Scientist: The target is a response regulatory domain-containing protein from Pseudomonadota: MTRATILVIEDDDASRQLVTYLLEAAGHRVLAAENGAVGVRIALAESPDIILCDLQMPVMNGYEVARSLRTSMLWRVVPLVAVTAFSMPGDREKALDVGFNDHLSKPITPETFVQQVEAFLGPPFNPPAEG

The starting nanobody, numbered sequentially along its chain, is: QVQLVESGGGSVQAGGSLRLSCAASGSTYSIRPTGWFRQAPGKEREGVAALWRNGGITYYANSVKGRFTVSLDNAKNTVYLQMNSLKPEDTALYYCAARLAGGRSSDDPDKNYYWGQGTQVTVSA

A model of the two together, with the target as the first chain:
């Protein structure tokens, strides 16, 4: 289908490489960032179609990434999906409050991961017309 | 390069409706997140509503939720703002704006928008 530009913000090298591999194998362009500050800079420069962001990271965590991006109205409509190992009490609500749209649990399941990410993209920019 | 042309403004009584259009032309890029902003005399420009694509995430300012609806016609590269139950405080110059897609980049995030010329909406009591 249509290639998307996907930004992956993840500080763990192995996780970042696995996610990148799966998404590139599916035909997407992947931009990778090792922390939130680098991730925000890349997002602003490259305008990704979706951002996958770990919540717990050094330098700038995922909650700070969301707050930074969601100050601009046109960024509020870009999917921002948390990729997280645990659901601490209140963490989902906190993530939604700062602007995350949903989450995907770690460890990722390679067999379903790409389909889960693609579901957030929905139809491409030019979807088929309905009859 | 992208050009944005707004239309559909005008004068209506309070409680009335208008539909604004923002047509994008002159580029091979797909429509990126597009939004409506408005500016009343003597006030700062404020964001009103935005979308990226049909069926995707939308944003509405609290002052317009439930009254305004943003939508996209991909075949025409046109974004619409349906404004219902209009109030005098909705009176403003309405602009559409879209983010750049892959062409020109800037270190200043607020300078990466293409802007239309604006269309006036006037709501009388």

Colleague: Every structure and binding effect here is predicted by computation rather than measured.

Scientist: What happens with Thr34 to Glu in the binder's CDR1 plus Ile57 to Thr in CDR2?

Colleague: Thr34 grazes the target's Leu74, while Ile57 packs against its Val77, Pro79 and Asn101. The pair is predicted to be damaging, and the variant has no reliable pose. Either a charge beside leucine or a smaller, more polar residue at 57 could disturb this largely hydrophobic surface.

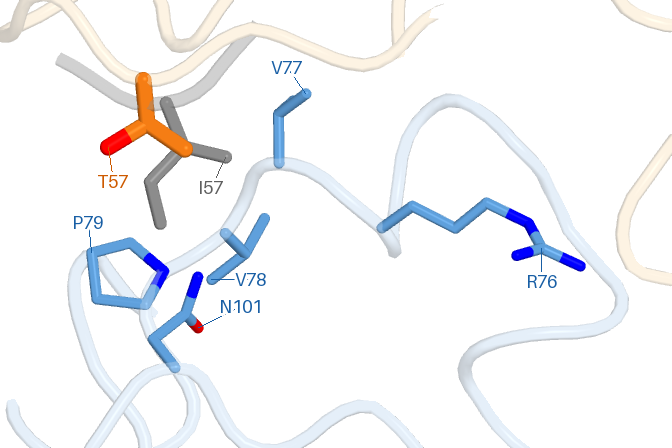
Ile57 to Thr near the target's Val77, Pro79 and Asn101, with the old side chain gray, the new one orange and target residues blue. Throughout, dashed lines are the polar contacts of just the one model drawn; the text counts only contacts that most of the models share.

Scientist: And Leu51 to Asn in CDR2 with Ala97 to Arg in CDR3?

Colleague: They lightly touch the target's Val77 and Leu74, respectively. Computed binding goes down sharply, with no trustworthy pose. A bulky, charged arginine may fit poorly beside Leu74, though the substitutions cannot be judged separately.

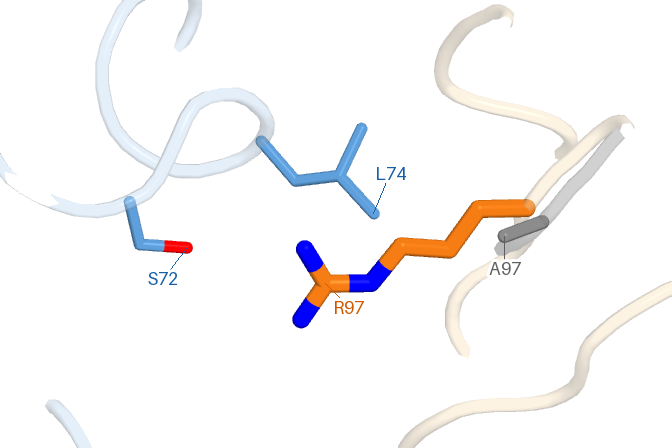
Ala97 to Arg, laid onto the earlier pose, with the target's Ser72 and Leu74.

Scientist: What about Arg99 to Leu in CDR3?

Colleague: Arg99 hydrogen-bonds to the target's Ser47 and rests against Leu74 and Trp75. The substitution is predicted to be advantageous, so this variant replaces the start as the incumbent. Leucine gives up the hydrogen bond but keeps the packing, probably suiting those nonpolar neighbors better than a charge does. The binder's Arg53 also reaches the target's Pro124, and its Asn112 bonds to the target's Leu44 backbone.

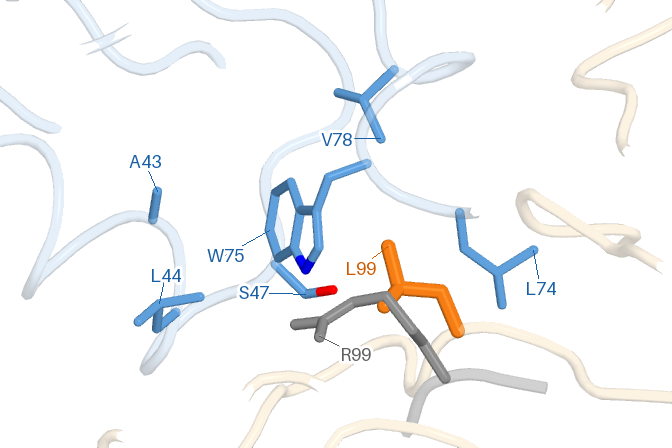
Arg99 to Leu among the target's Leu44, Ser47, Leu74 and Trp75.

Scientist: How does Pro33 to Ile in CDR1 fare?

Colleague: Pro33 sits against the target's Leu74, Val77 and Val78. Computed binding goes down. Isoleucine meets the same residues, but the binder's Leu99, Pro109 and Tyr113 lose contacts with the target's Trp75, Ser72 and Leu74, respectively. Its extra bulk may nudge CDR3 out of position.

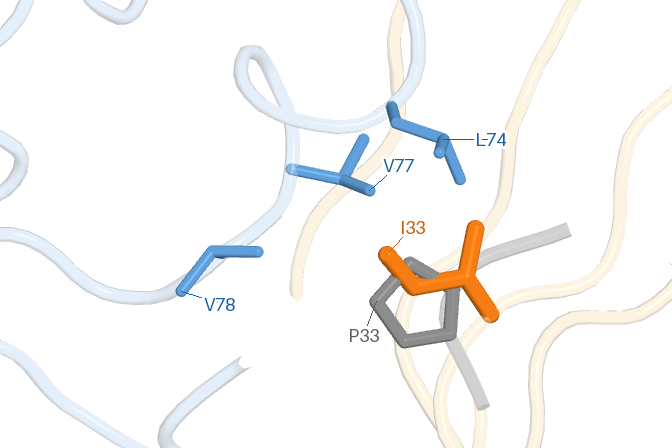
Pro33 to Ile beside the target's Leu74, Val77 and Val78.

Scientist: Suppose the substitution is Leu51 to Thr.

Colleague: Leu51 only brushes the target's Val77. The change is predicted to be tolerated, without displacing the incumbent. Threonine makes the same marginal contact, suggesting that this side chain adds little to the interface.

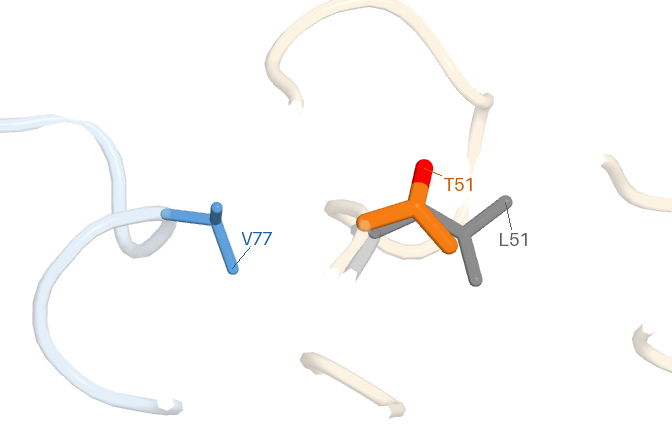
Leu51 to Thr near the target's Val77.

Scientist: What of Arg32 to Glu in CDR1 together with Leu99 to Ile?

Colleague: Arg32 forms a salt bridge with the target's Asp49, and Leu99 lies against its Leu74 and Trp75. The combination is predicted to be severely harmful, leaving no dependable pose. Glutamate would face another negative charge, a plausible cause, but isoleucine's branching near the backbone could also fit badly.

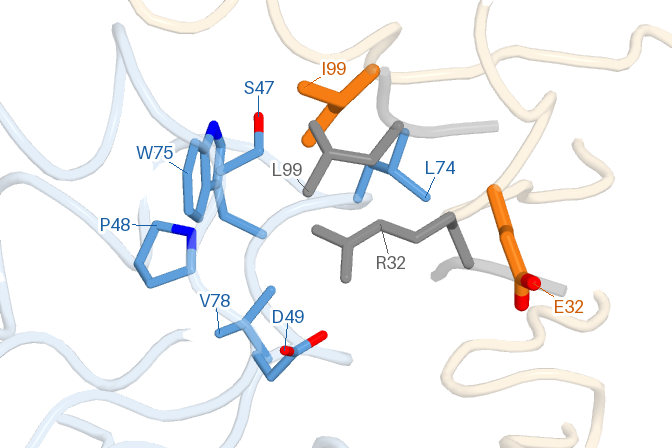
Arg32 to Glu and Leu99 to Ile, with the target's Asp49, Leu74 and Trp75.

Scientist: And Arg104 to Gly in CDR3?

Colleague: Arg104 makes only glancing contact with the target's Ala45. Computed binding goes up, and this becomes the incumbent, keeping Leu99. Gly104 forms a backbone-to-backbone hydrogen bond with Ala45, and the binder's Tyr113 bonds to the target's Met73 backbone, although the contacts Arg53 and Asn112 gained earlier disappear. Glycine's small size and flexibility probably let the loop settle against the target's helix.

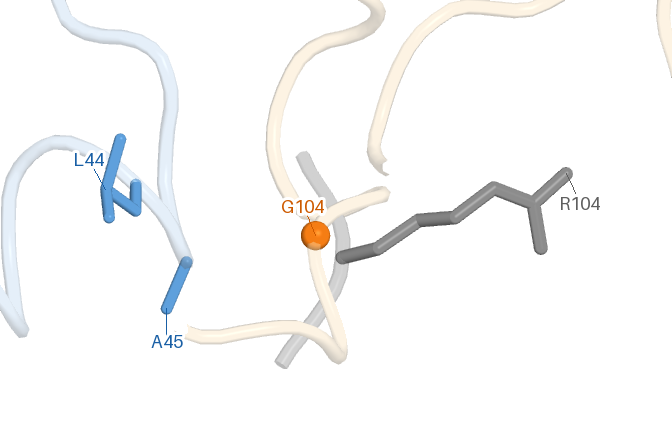
Arg104 to Gly beside the target's Leu44 and Ala45.

Scientist: What does Leu99 to Ser with Pro109 to Val do, both in CDR3?

Colleague: Leu99 covers the target's Leu74 and Trp75, while Pro109 rests on its Leu44 and Ser72. Computed binding goes down steeply. Ser99 hydrogen-bonds to the target's Ser47 but abandons the packing, and Val109 retains only Leu44. The binder's Asp110 also loses its bond to Ser72. A polar contact seems poor compensation for lost packing, though either substitution could be responsible.

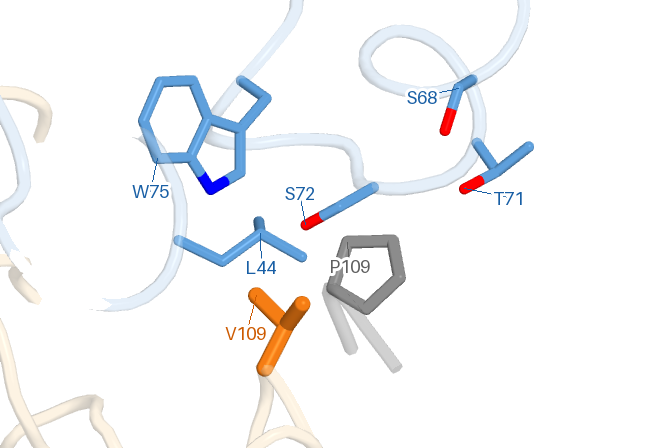
Pro109 to Val near the target's Leu44, Ser72 and Trp75.

Scientist: How about Asn54 to Ser in CDR2?

Colleague: Asn54 has no persistent contact with the target. Serine is predicted to be harmful. It bonds to the target's Leu121 backbone and packs against Phe125, so the contacts do not explain the decline.

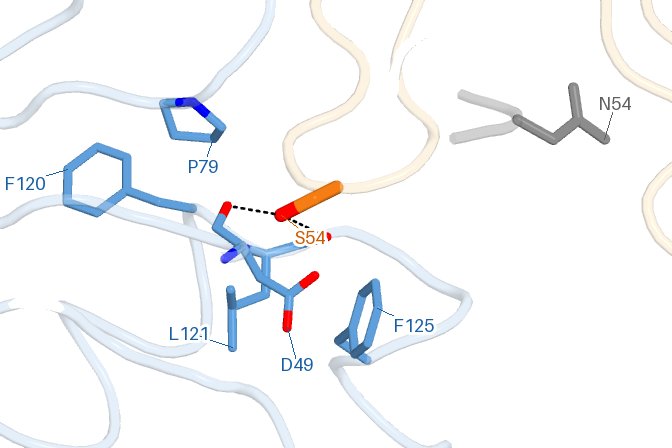
Asn54 to Ser near the target's Leu121 and Phe125, with the old binder laid onto the new pose.

Scientist: And next door, Gly55 to Ser?

Colleague: Gly55 likewise makes no lasting target contact. The substitution is predicted to be damaging. Serine merely skims the target's Pro79, Phe120, Leu121 and Gly122. Perhaps this turn needs a backbone shape that glycine adopts more easily.

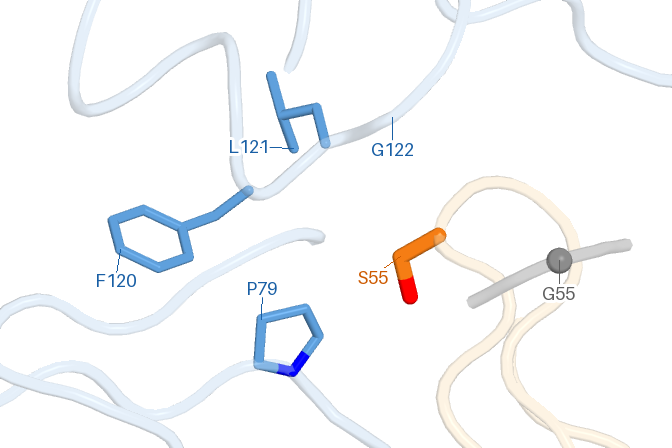
Gly55 to Ser near the target's Pro79, Phe120, Leu121 and Gly122, with the old binder laid onto the new pose.

Scientist: What happens with Pro109 to Thr?

Colleague: Pro109 nestles against the target's Leu44 and Ser72. With threonine, computed binding goes down. It keeps both contacts and adds Trp75, but the binder's Gly102 loses its backbone bond to the target's Glu46, and Tyr29 and Arg32 lose packing on the target's Pro128 and Asp49. Proline's rigid ring may organize CDR3, which would also fit the valine variant.

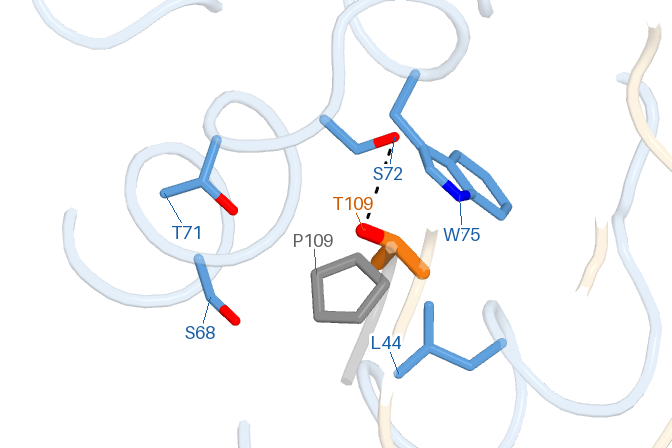
Pro109 to Thr among the target's Leu44, Ser72 and Trp75.

Scientist: Consider Thr58 to Ala in CDR2 plus Asp107 to Asn in CDR3.

Colleague: Thr58 grazes the target's Val77, and Asp107 its Arg41 and Leu44. Together the substitutions are predicted to be harmful. Ala58 still brushes Val77, Asn107 has no stable contact, and the binder's Tyr29 and Arg32 again lose packing. Removing a negative charge near Arg41 might matter, but that effect is not isolated.

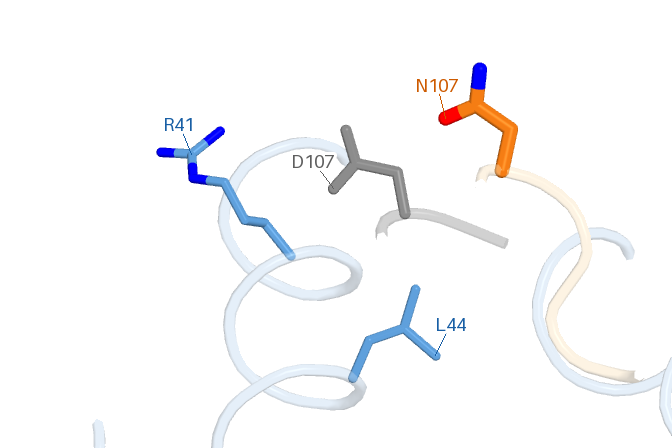
Asp107 to Asn near the target's Arg41 and Leu44.

Scientist: What about Thr34 to Ser with Asp108 to Ala in CDR3?

Colleague: Thr34 lightly touches the target's Leu74, while Asp108 has no consistent partner there. Computed binding goes down. Ser34 and Ala108 only skim the target's Leu74 and Leu44. The binder's Arg32, Phe37 and Asp110 lose contacts with the target's Asp49, Leu74 and Ser72, respectively, so one or both original residues may support their neighbors.

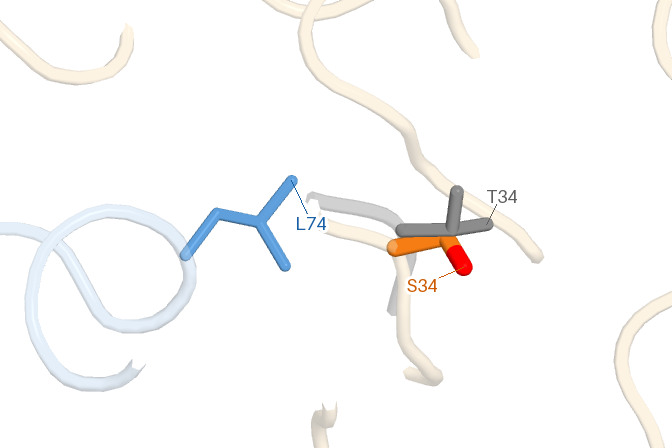
Thr34 to Ser beside the target's Leu74.

Scientist: And Gly102 to Ser in CDR3?

Colleague: Gly102 shares a backbone hydrogen bond with the target's Glu46. Serine is predicted to be harmless, and the incumbent stays. That bond gives way to light contact with the target's Ala45 and Ser47. The binder's Arg32 and Pro33 lose some packing, while its Trp52 gains the target's Val78, perhaps offsetting the losses.

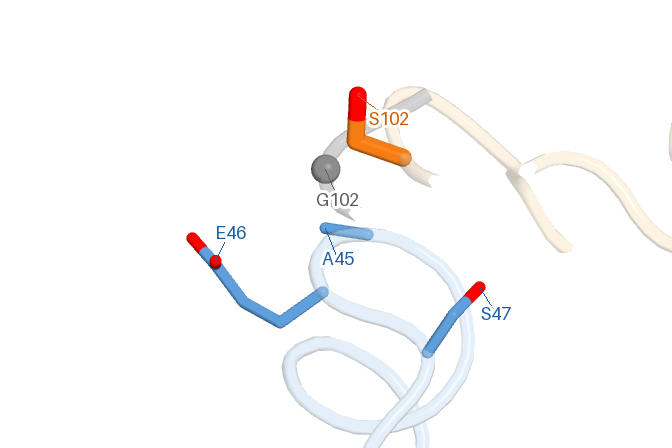
Gly102 to Ser near the target's Ala45, Glu46 and Ser47.

Scientist: How does Leu100 to Arg in CDR3 fare?

Colleague: Leu100 bonds through its backbone to the target's Ser47. The change is predicted to be damaging. Arginine preserves that bond, but the binder's Arg32, Gly102 and Pro109 lose contacts with the target's Asp49, Glu46 and Leu44, respectively. The effect looks indirect, possibly through altered loop shape.

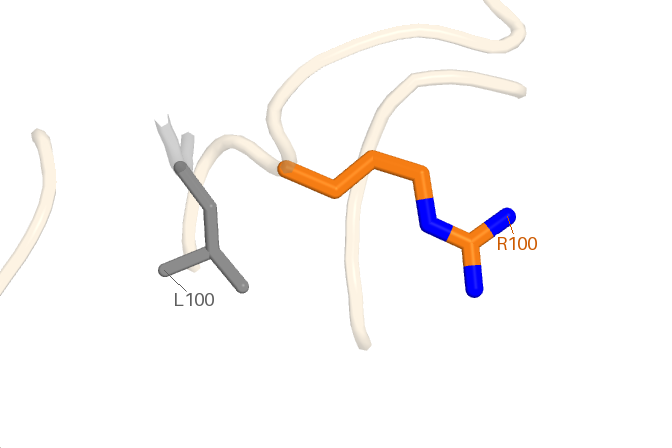
Leu100 to Arg, with no target residue close enough to be drawn.

Scientist: What about Pro33 to Ala with Asp110 to Glu in CDR3?

Colleague: Pro33 packs against the target's Leu74, Val77 and Val78, and Asp110 touches and hydrogen-bonds to its Ser72. The pair is predicted to be helpful and gives a new incumbent. Ala33 only brushes Leu74 and Val77, and Glu110 only grazes Ser72. However, the binder's Pro109 backbone now bonds to the target's Trp75, and its Asn112 to Ser47, while Tyr113 loses its bond to the target's Met73. CDR3 may be reseating more favorably, though neither substitution can be credited alone.

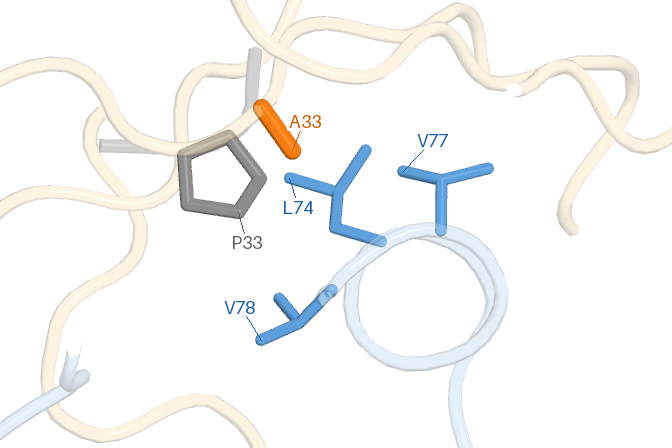
Pro33 to Ala beside the target's Leu74, Val77 and Val78.

Scientist: Which design is best overall?

Colleague: That incumbent, carrying Pro33 to Ala, Arg99 to Leu, Arg104 to Gly and Asp110 to Glu. Its predicted binding is far better than the start's, and its interface is modelled with confidence: QVQLVESGGGSVQAGGSLRLSCAASGSTYSIRATGWFRQAPGKEREGVAALWRNGGITYYANSVKGRFTVSLDNAKNTVYLQMNSLKPEDTALYYCAALLAGGGSSDDPEKNYYWGQGTQVTVSA

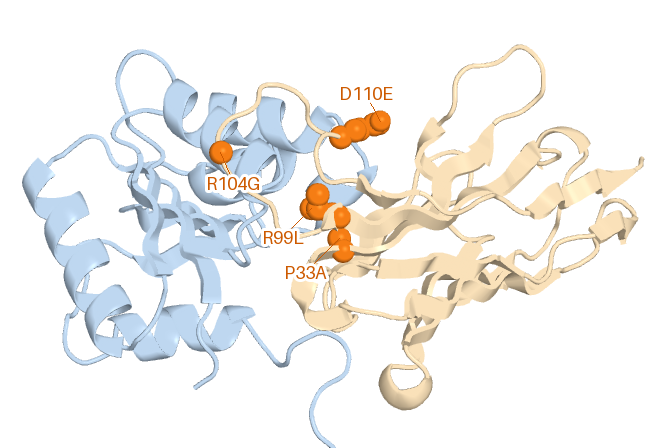
The whole final complex, with the target pale blue, the binder pale orange and side chains that differ from the start as orange spheres.

Scientist: So what does this target want from a binder?

Colleague: The predictions favor nonpolar and aromatic cover for the target's Met73, Leu74, Trp75, Val77 and Pro79. The binder supplies it through Phe37, Ala50, Trp52, Ile57, Tyr59, Leu99 and Tyr113, with leucine preferred over arginine at 99. Beside that patch, the target's Asp49 pairs with the binder's positively charged Arg32 and Arg53.

The target's stretch from Ala45 to Ser47 suits a close-fitting CDR3 that offers backbone hydrogen bonds, with glycine favored over arginine at 104. Elsewhere in the binder, the predictions favor keeping Asn54, Gly55, Leu100 and Pro109, and avoiding a bulkier side chain at 33. With less certainty, because these come from paired substitutions, they disfavor negative charge at 32 or 34, arginine at 97 and serine at 99. An added contact is not enough if the surrounding loops lose theirs.